The starting design is a nanobody that sits against the strands of a PilZ domain-containing protein from Lachnospira. The outcomes below come from computation, as do the structures, and none has been measured.

Target: MNLSELITGNMVTLQVPLSDSYHEFNTRIVGKKDGVLILSCVKVAGKNIRMPLDKINIYCQLLNKLYIWRGVKVDTLPLGARVYYRIKDTNLESENYNRRGAYRLPVDEILQLGIYRNGEEQKESVLVKDISESGFAFITNREFKKGDRVRLSYTPEEETFDMHAYIIRSLYNAETGKYSYGCKMPEFDALLGGFIMKEQIRRRKMFA

Starting nanobody: EVQLVESGGGLVQAGGSLRLSCVASGIGANVDHMAWYRQPPGNERDWVATIVLEETNYADSVKGRFTVSRDNAKNTLYLQMNSLEPEDTATYYCWDMFTEIWGQGTLVTVSS

Here is the predicted structure of the unmutated complex.
Amino acid sequence: MNLSELITGNMVTLQVPLSDSYHEFNTRIVGKKDGVLILSCVKVAGKNIRMPLDKINIYCQLLNKLYIWRGVKVDTLPLGARVYYRIKDTNLESENYNRRGAYRLPVDEILQLGIYRNGEEQKESVLVKDISESGFAFITNREFKKGDRVRLSYTPEEETFDMHAYIIRSLYNAETGKYSYGCKMPEFDALLGGFIMKEQIRRRKMFA
Amino acid sequence: EVQLVESGGGLVQAGGSLRLSCVASGIGANVDHMAWYRQPPGNERDWVATIVLEETNYADSVKGRFTVSRDNAKNTLYLQMNSLEPEDTATYYCWDMFTEIWGQGTLVTVSS
Repeated sequence: MNLSELITGNMVTLQVPLSDSYHEFNTRIVGKKDGVLILSCVKVAGKNIRMPLDKINIYCQLLNKLYIWRGVKVDTLPLGARVYYRIKDTNLESENYNRRGAYRLPVDEILQLGIYRNGEEQKESVLVKDISESGFAFITNREFKKGDRVRLSYTPEEETFDMHAYIIRSLYNAETGKYSYGCKMPEFDALLGGFIMKEQIRRRKMFA
Repeated sequence: EVQLVESGGGLVQAGGSLRLSCVASGIGANVDHMAWYRQPPGNERDWVATIVLEETNYADSVKGRFTVSRDNAKNTLYLQMNSLEPEDTATYYCWDMFTEIWGQGTLVTVSS
């Protein structure tokens, strides 16, 4: 997707290199003319960001896709108490990431798995290998059945993602005596999907 | 290419009113993302007002006295200036946010 295809009203995230890290800011397209985009002001702790920004990464999440434009030059337009941003060169093709089932976030942590037996949830410590927007995989020495209902709570930062799934595949490793299970979530969690995509981008260090 | 032409400047007594016009011309020209600036004699250009779509913003020195409006059918931006003071004496410019093009300016002189 070319950056010039964004339109007034589209929401985007700017990734700005500040000091020794990247900071993310949400903004909106408020003007478009002749391949030039105007963005609304961005405030941090009640203050505007007021610098000419080179090497800005822009991403936009539309439906099931994440579009990323790297190294964008963004002009700062201070107009009194308000600051706008302008992108003069929008002839830039995005990198595209398919959200639906395309990426599995490595976890490799011991987490508590809820298993429903006799109408009650029982907890089991399992090695969770990876999480995607559509499912997760875990390893245990315990035998479960295809179709078993499971629940996983994952709190990577301050937000907890509560995943309800059922087991759809299993593999036994005779060398280790352990089972590997794949689980499918029947419903998508947009917040989980968003977190996974942000982590995928961060781990590739594509913004540095 | 967009071009901007200001008009409506002149000599006016303190307390008077004046309406400036800025006509935008060229393919795709519009007045939806514009600013007014002024340059007092011997001084730098100062921001006066901005219009971005439906939102207008004003410098503190002109709030309540100046009003920005537009006529999209004529591609014309207006600055209505009321209760004019000698300190409002300046050359007034319109400015396009997309191209950074300036008009030629129109002189406003406010006598005491």

Numbering runs sequentially along each chain. The nanobody's CDR3 supplies much of the contact: F98 lies across the target's G31, K32, K33, V36 and I38, and M97 rests against I38, L79 and Y84. CDR1 meets the target near V30, CDR2 reaches R82, and framework residue W47 covers L79 and G80.

## Step 1: positions 30, 35 and 100

What comes of N to T at position 30, A to G at 35 and E to D at 100? In CDR1, N30 grazes the target's K33 and A35 its L79. E100, in CDR3, forms salt bridges with the target's R86 and K88 but lies near the like-charged D75.

Prediction: Binding is about the same, so the starting design remains the running best. T30 hydrogen-bonds to K33 and D100 keeps the R86 bridge, while G35 and M97 lose touch with L79. Gains and losses may cancel.

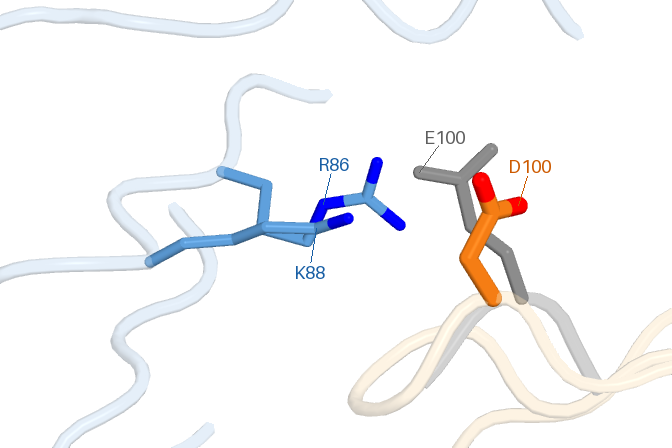
E to D at position 100 beside the target's R86 and K88, with the old side chain gray, the new one orange and target residues blue. Each close-up shows one of several predicted models, with close polar atoms joined by dashes; a bond that most other predictions lack is treated as absent in the text.

## Step 2: positions 33, 57 and 100

How about H to F at position 33, N to D at 57 and E to D at 100? H33, in CDR1, touches the target's G31 and hydrogen-bonds to its V30 backbone. N57, in CDR2, hydrogen-bonds to R82, and E100 pairs with R86 and K88.

Prediction: The modelled interface improves, and all three mutations enter the running best. F33 lies against the target's V30, G31 and I38, D57 only skims R82 and its neighbors, and D100 keeps its bridges without crowding D75. An aromatic ring plausibly suits that nonpolar patch, though this step cannot divide the credit.

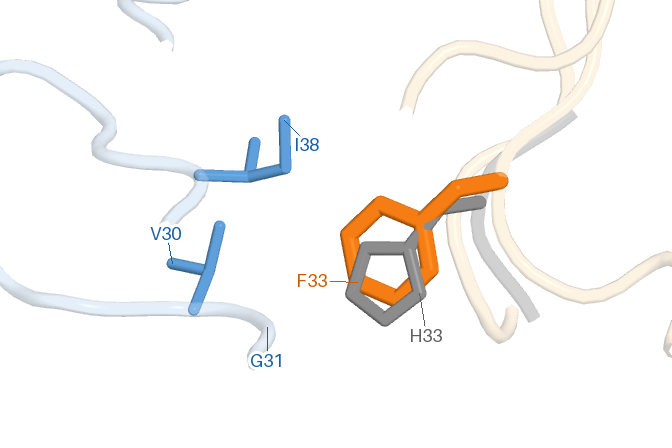
H to F at position 33, with the target's V30, G31 and I38.

## Step 3: positions 28, 33 and 52

What follows from G to R at position 28, F to P at 33 and V to I at 52? G28, in CDR1, brushes the target's K33, F33 covers the V30 patch, and V52, in CDR2, contacts Y84.

Prediction: This is a far poorer predicted binder, with no reliable placement on the target. Proline removes the ring and constrains the backbone, making it a suspect, but either other mutation could contribute.

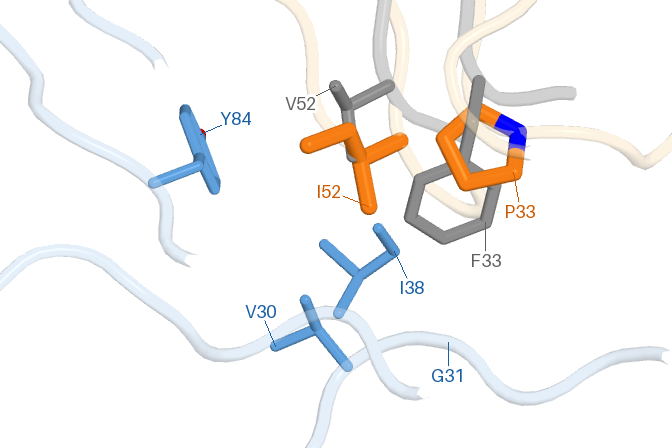
F to P at position 33 and V to I at 52, with the target's V30, G31, I38 and Y84.

## Step 4: position 53

Does L to N at position 53 matter? This CDR2 leucine makes only glancing contact with the target's V30.

Prediction: Expected binding hardly moves, and the leucine stays. N53 hydrogen-bonds to the V30 backbone, and D57 gains a salt bridge with R82. Such polar contacts may merely replace interactions with water.

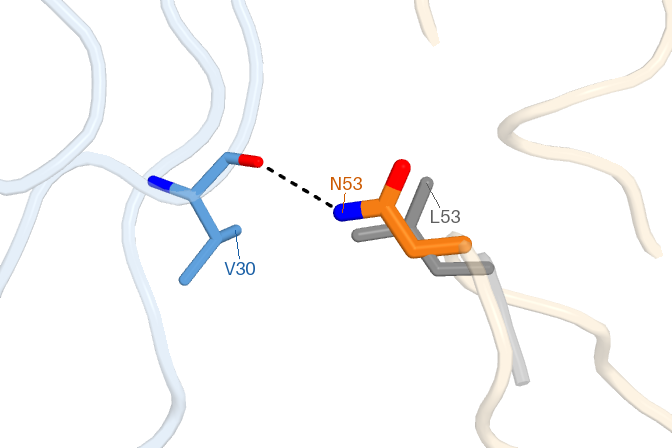
L to N at position 53, with the target's V30.

## Step 5: position 100

What does D to E at position 100 do, restoring the original residue? D100 rests against the target's R86 and pairs with it and K88.

Prediction: The reversal is expected to hurt, so D100 is kept. E100 holds R86 but loses K88 and approaches the target's D75. The longer side chain probably carries its negative charge too close to another.

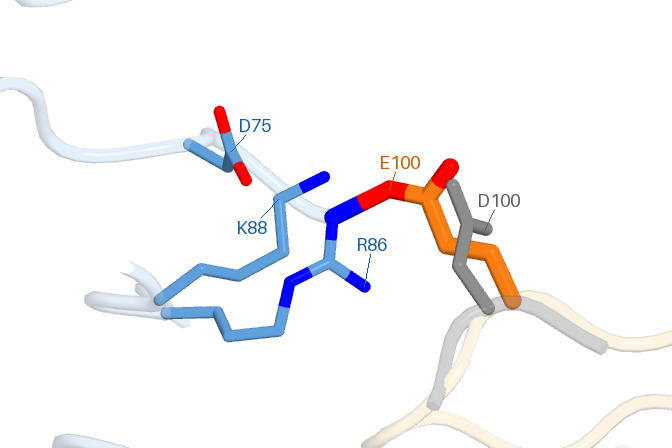
D to E at position 100, with the target's D75, R86 and K88.

## Step 6: position 33

What happens with F to G at position 33? The ring contacts the target's V30, G31 and I38.

Prediction: The modelled interface deteriorates sharply, and F33 stays. Glycine makes no lasting contact. The binder's N30, V52 and L53 settle against the target, but apparently cannot make up for the uncovered patch.

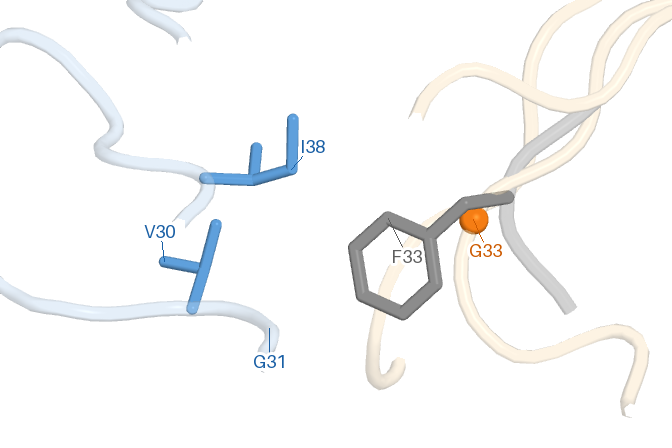
F to G at position 33, with the target's V30, G31 and I38.

## Step 7: position 28

How does G to N at position 28 fare? The glycine just reaches the target's K33.

Prediction: Modelled binding holds level, leaving the running best unchanged. N28 hydrogen-bonds to the target's D34, perhaps too peripheral a contact to count.

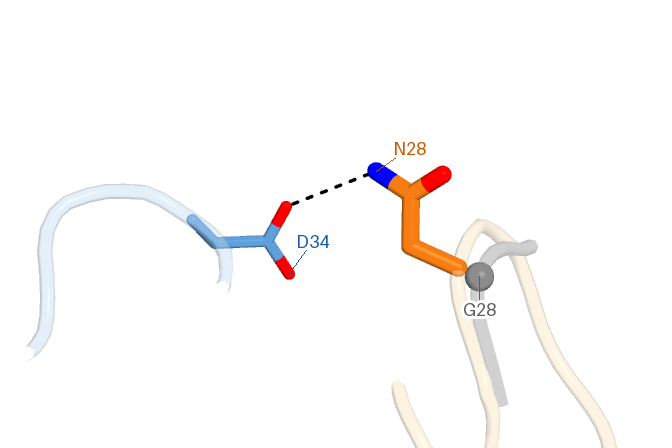
G to N at position 28, with the target's D34.

## Step 8: position 33

And F to E at position 33? This puts a charge where the ring meets the target's V30, G31 and I38.

Prediction: The mutation is predicted to diminish binding greatly and is dropped. E33 touches G31 but misses V30 and I38, and D100 loosens against R86. A carboxylate is likely a poor match for this nonpolar surface.

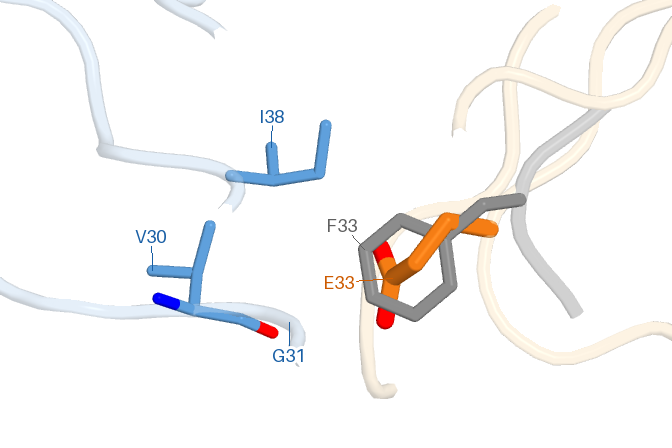
F to E at position 33, with the target's V30, G31 and I38.

## Step 9: position 98

What about F to L at position 98? This CDR3 ring spans the target's G31, K32, K33, V36 and I38.

Prediction: Expected binding falls steeply, and the complex has no dependable modelled arrangement. F98 stays. Leucine is also hydrophobic, so the site seems to need the breadth and flatness of a ring.

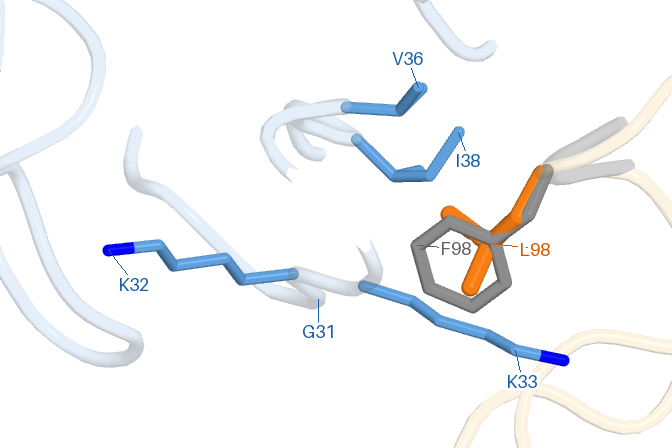
F to L at position 98, with the target's G31, K32, K33, V36 and I38.

## Step 10: position 100

Where does D to L at position 100 lead? The aspartate forms salt bridges with the target's R86 and K88.

Prediction: The mutation is predicted to boost binding and joins the running best. L100 loses the bridges but still leans on R86. The binder's M97 gains contact with L77, and F98 adds a backbone hydrogen bond to R86. Removing the charge may relieve repulsion from the target's D75 and let CDR3 sit more snugly, consistent with leucine outdoing aspartate and aspartate outdoing glutamate.

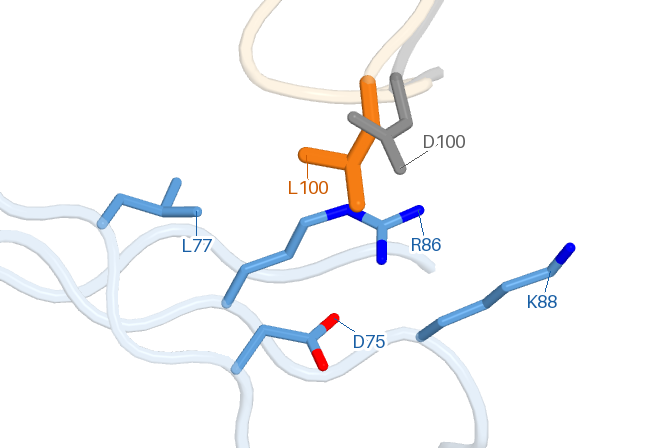
D to L at position 100, with the target's D75, L77, R86 and K88.

## Step 11: position 28

Does G to E at position 28 make a difference? The glycine has only marginal contact with the target's K33.

Prediction: There is no clear change in modelled binding, and G28 remains. E28 sits near the target's like-charged D34, where water may screen the repulsion.

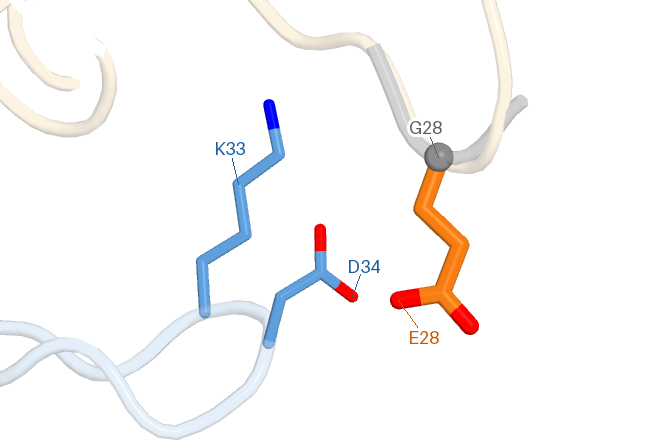
G to E at position 28, with the target's K33 and D34.

## Step 12: positions 30, 33 and 99

What results from N to E at position 30, F to V at 33 and T to Q at 99? N30 skims the target's K33, F33 covers V30, G31 and I38, and T99, in CDR3, grazes R86.

Prediction: The combination is a poorer predicted binder and is set aside. E30 lies against K33, Q99 brushes V36 and R86, and V33 retains only I38. Reduced coverage at position 33 fits the earlier losses there, although it is not isolated here.

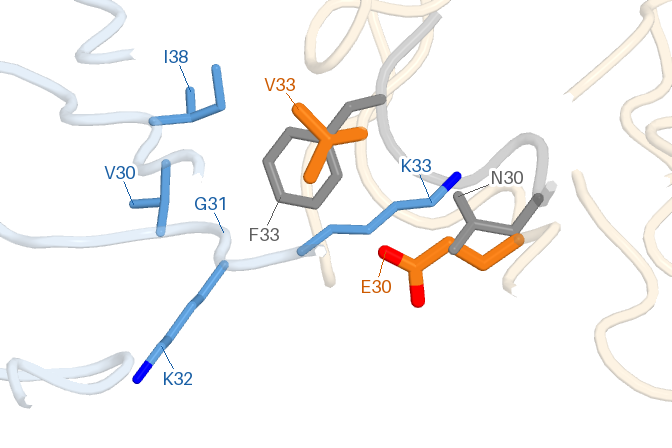
F to V at position 33 and N to E at 30, with the target's V30, G31, K32, K33 and I38.

## Step 13: position 28

How does G to D at position 28 play out? The glycine sits at the fringe of the target's K33.

Prediction: The modelled interface is about as good as before, so the mutation is not kept. D28 makes a backbone hydrogen bond to K33 while lying near the negative D34, and neither seems to matter much.

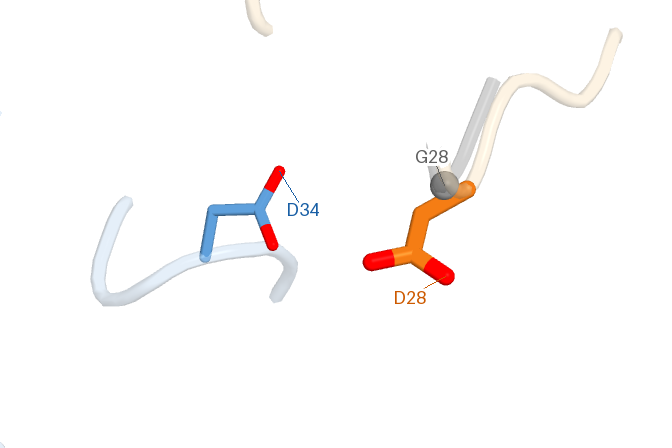
G to D at position 28, with the target's D34.

## Step 14: position 30

What is the effect of N to D at position 30? The asparagine lightly contacts the target's K33.

Prediction: Expected binding is essentially unchanged, and N30 stays. D30 forms a salt bridge with K33, but a flexible lysine that can interact with water may gain little from pairing.

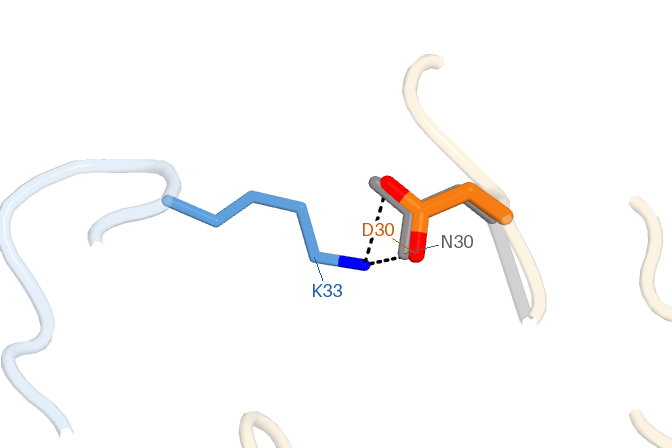
N to D at position 30, with the target's K33.

## Step 15: position 28

What does G to A at position 28 bring? It adds a methyl group where glycine brushes the target's K33.

Prediction: Modelled binding stays much the same, as does the running best. A28 hydrogen-bonds to K33 through its backbone. Like the other single mutations here, it suggests a tolerant position.

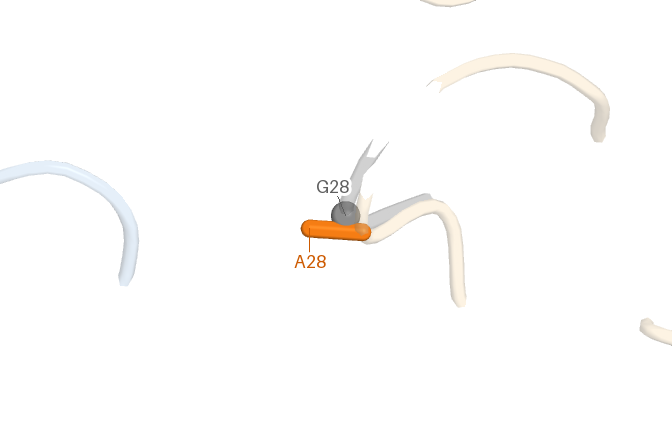
G to A at position 28, with no target residue near enough to be drawn.

## Step 16: positions 30, 53 and 98

How do N to L at position 30, L to I at 53 and F to Y at 98 fare together? N30 and L53 graze the target's K33 and V30 respectively, while F98 spans G31, K32, K33, V36 and I38.

Prediction: The modelled interface deteriorates, and none is kept. L30 and I53 remain marginal, while Y98 preserves the ring's contacts and adds a hydrogen bond to the target's K32 backbone. The contacts do not explain the loss.

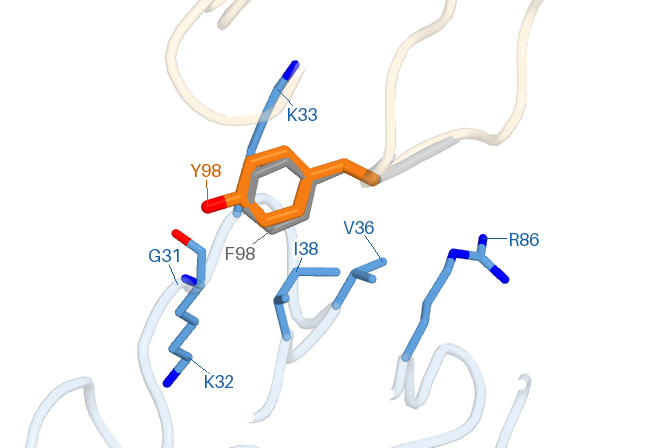
F to Y at position 98, with the target's G31, K32, K33, V36, I38 and R86.

## What this target wants

The best design comes from step 10 and is a better predicted binder than the start, with a confidently modelled interface. Overall it carries H to F at position 33, N to D at 57 and E to L at 100.

Final nanobody: EVQLVESGGGLVQAGGSLRLSCVASGIGANVDFMAWYRQPPGNERDWVATIVLEETDYADSVKGRFTVSRDNAKNTLYLQMNSLEPEDTATYYCWDMFTLIWGQGTLVTVSS

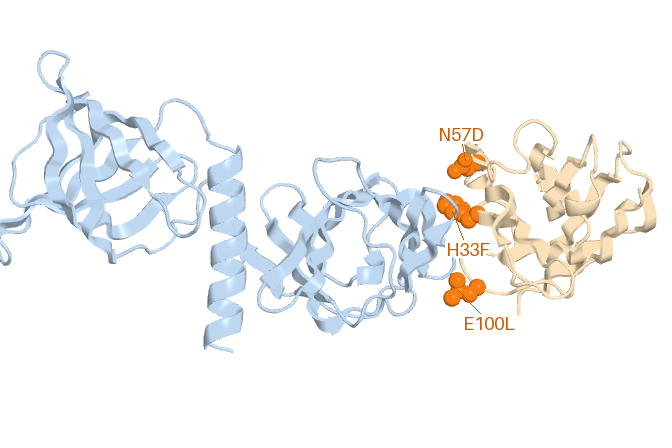
The whole final complex, with the target pale blue, the binder pale orange and side chains that differ from the start as orange spheres.

The predictions favor phenylalanine at binder positions 33 and 98, covering the target's strand surface around V30, G31, V36 and I38. At position 100 they favor leucine against the target's R86 over either acidic residue, despite the salt bridges those offer.

The binder's Y37, W47, W95 and M97 gather around the target's L79, V52 meets Y84, and E55 pairs with R82. These support the modelled interface, though none was mutated alone.

The predictions argue against small or acidic residues at position 33, leucine in place of the ring at 98, and negative charge near the target's D75. Extra polar contacts from positions 28, 30 and 53 bring no clear predicted gain. The preference is for broad nonpolar coverage, anchored by aromatic rings.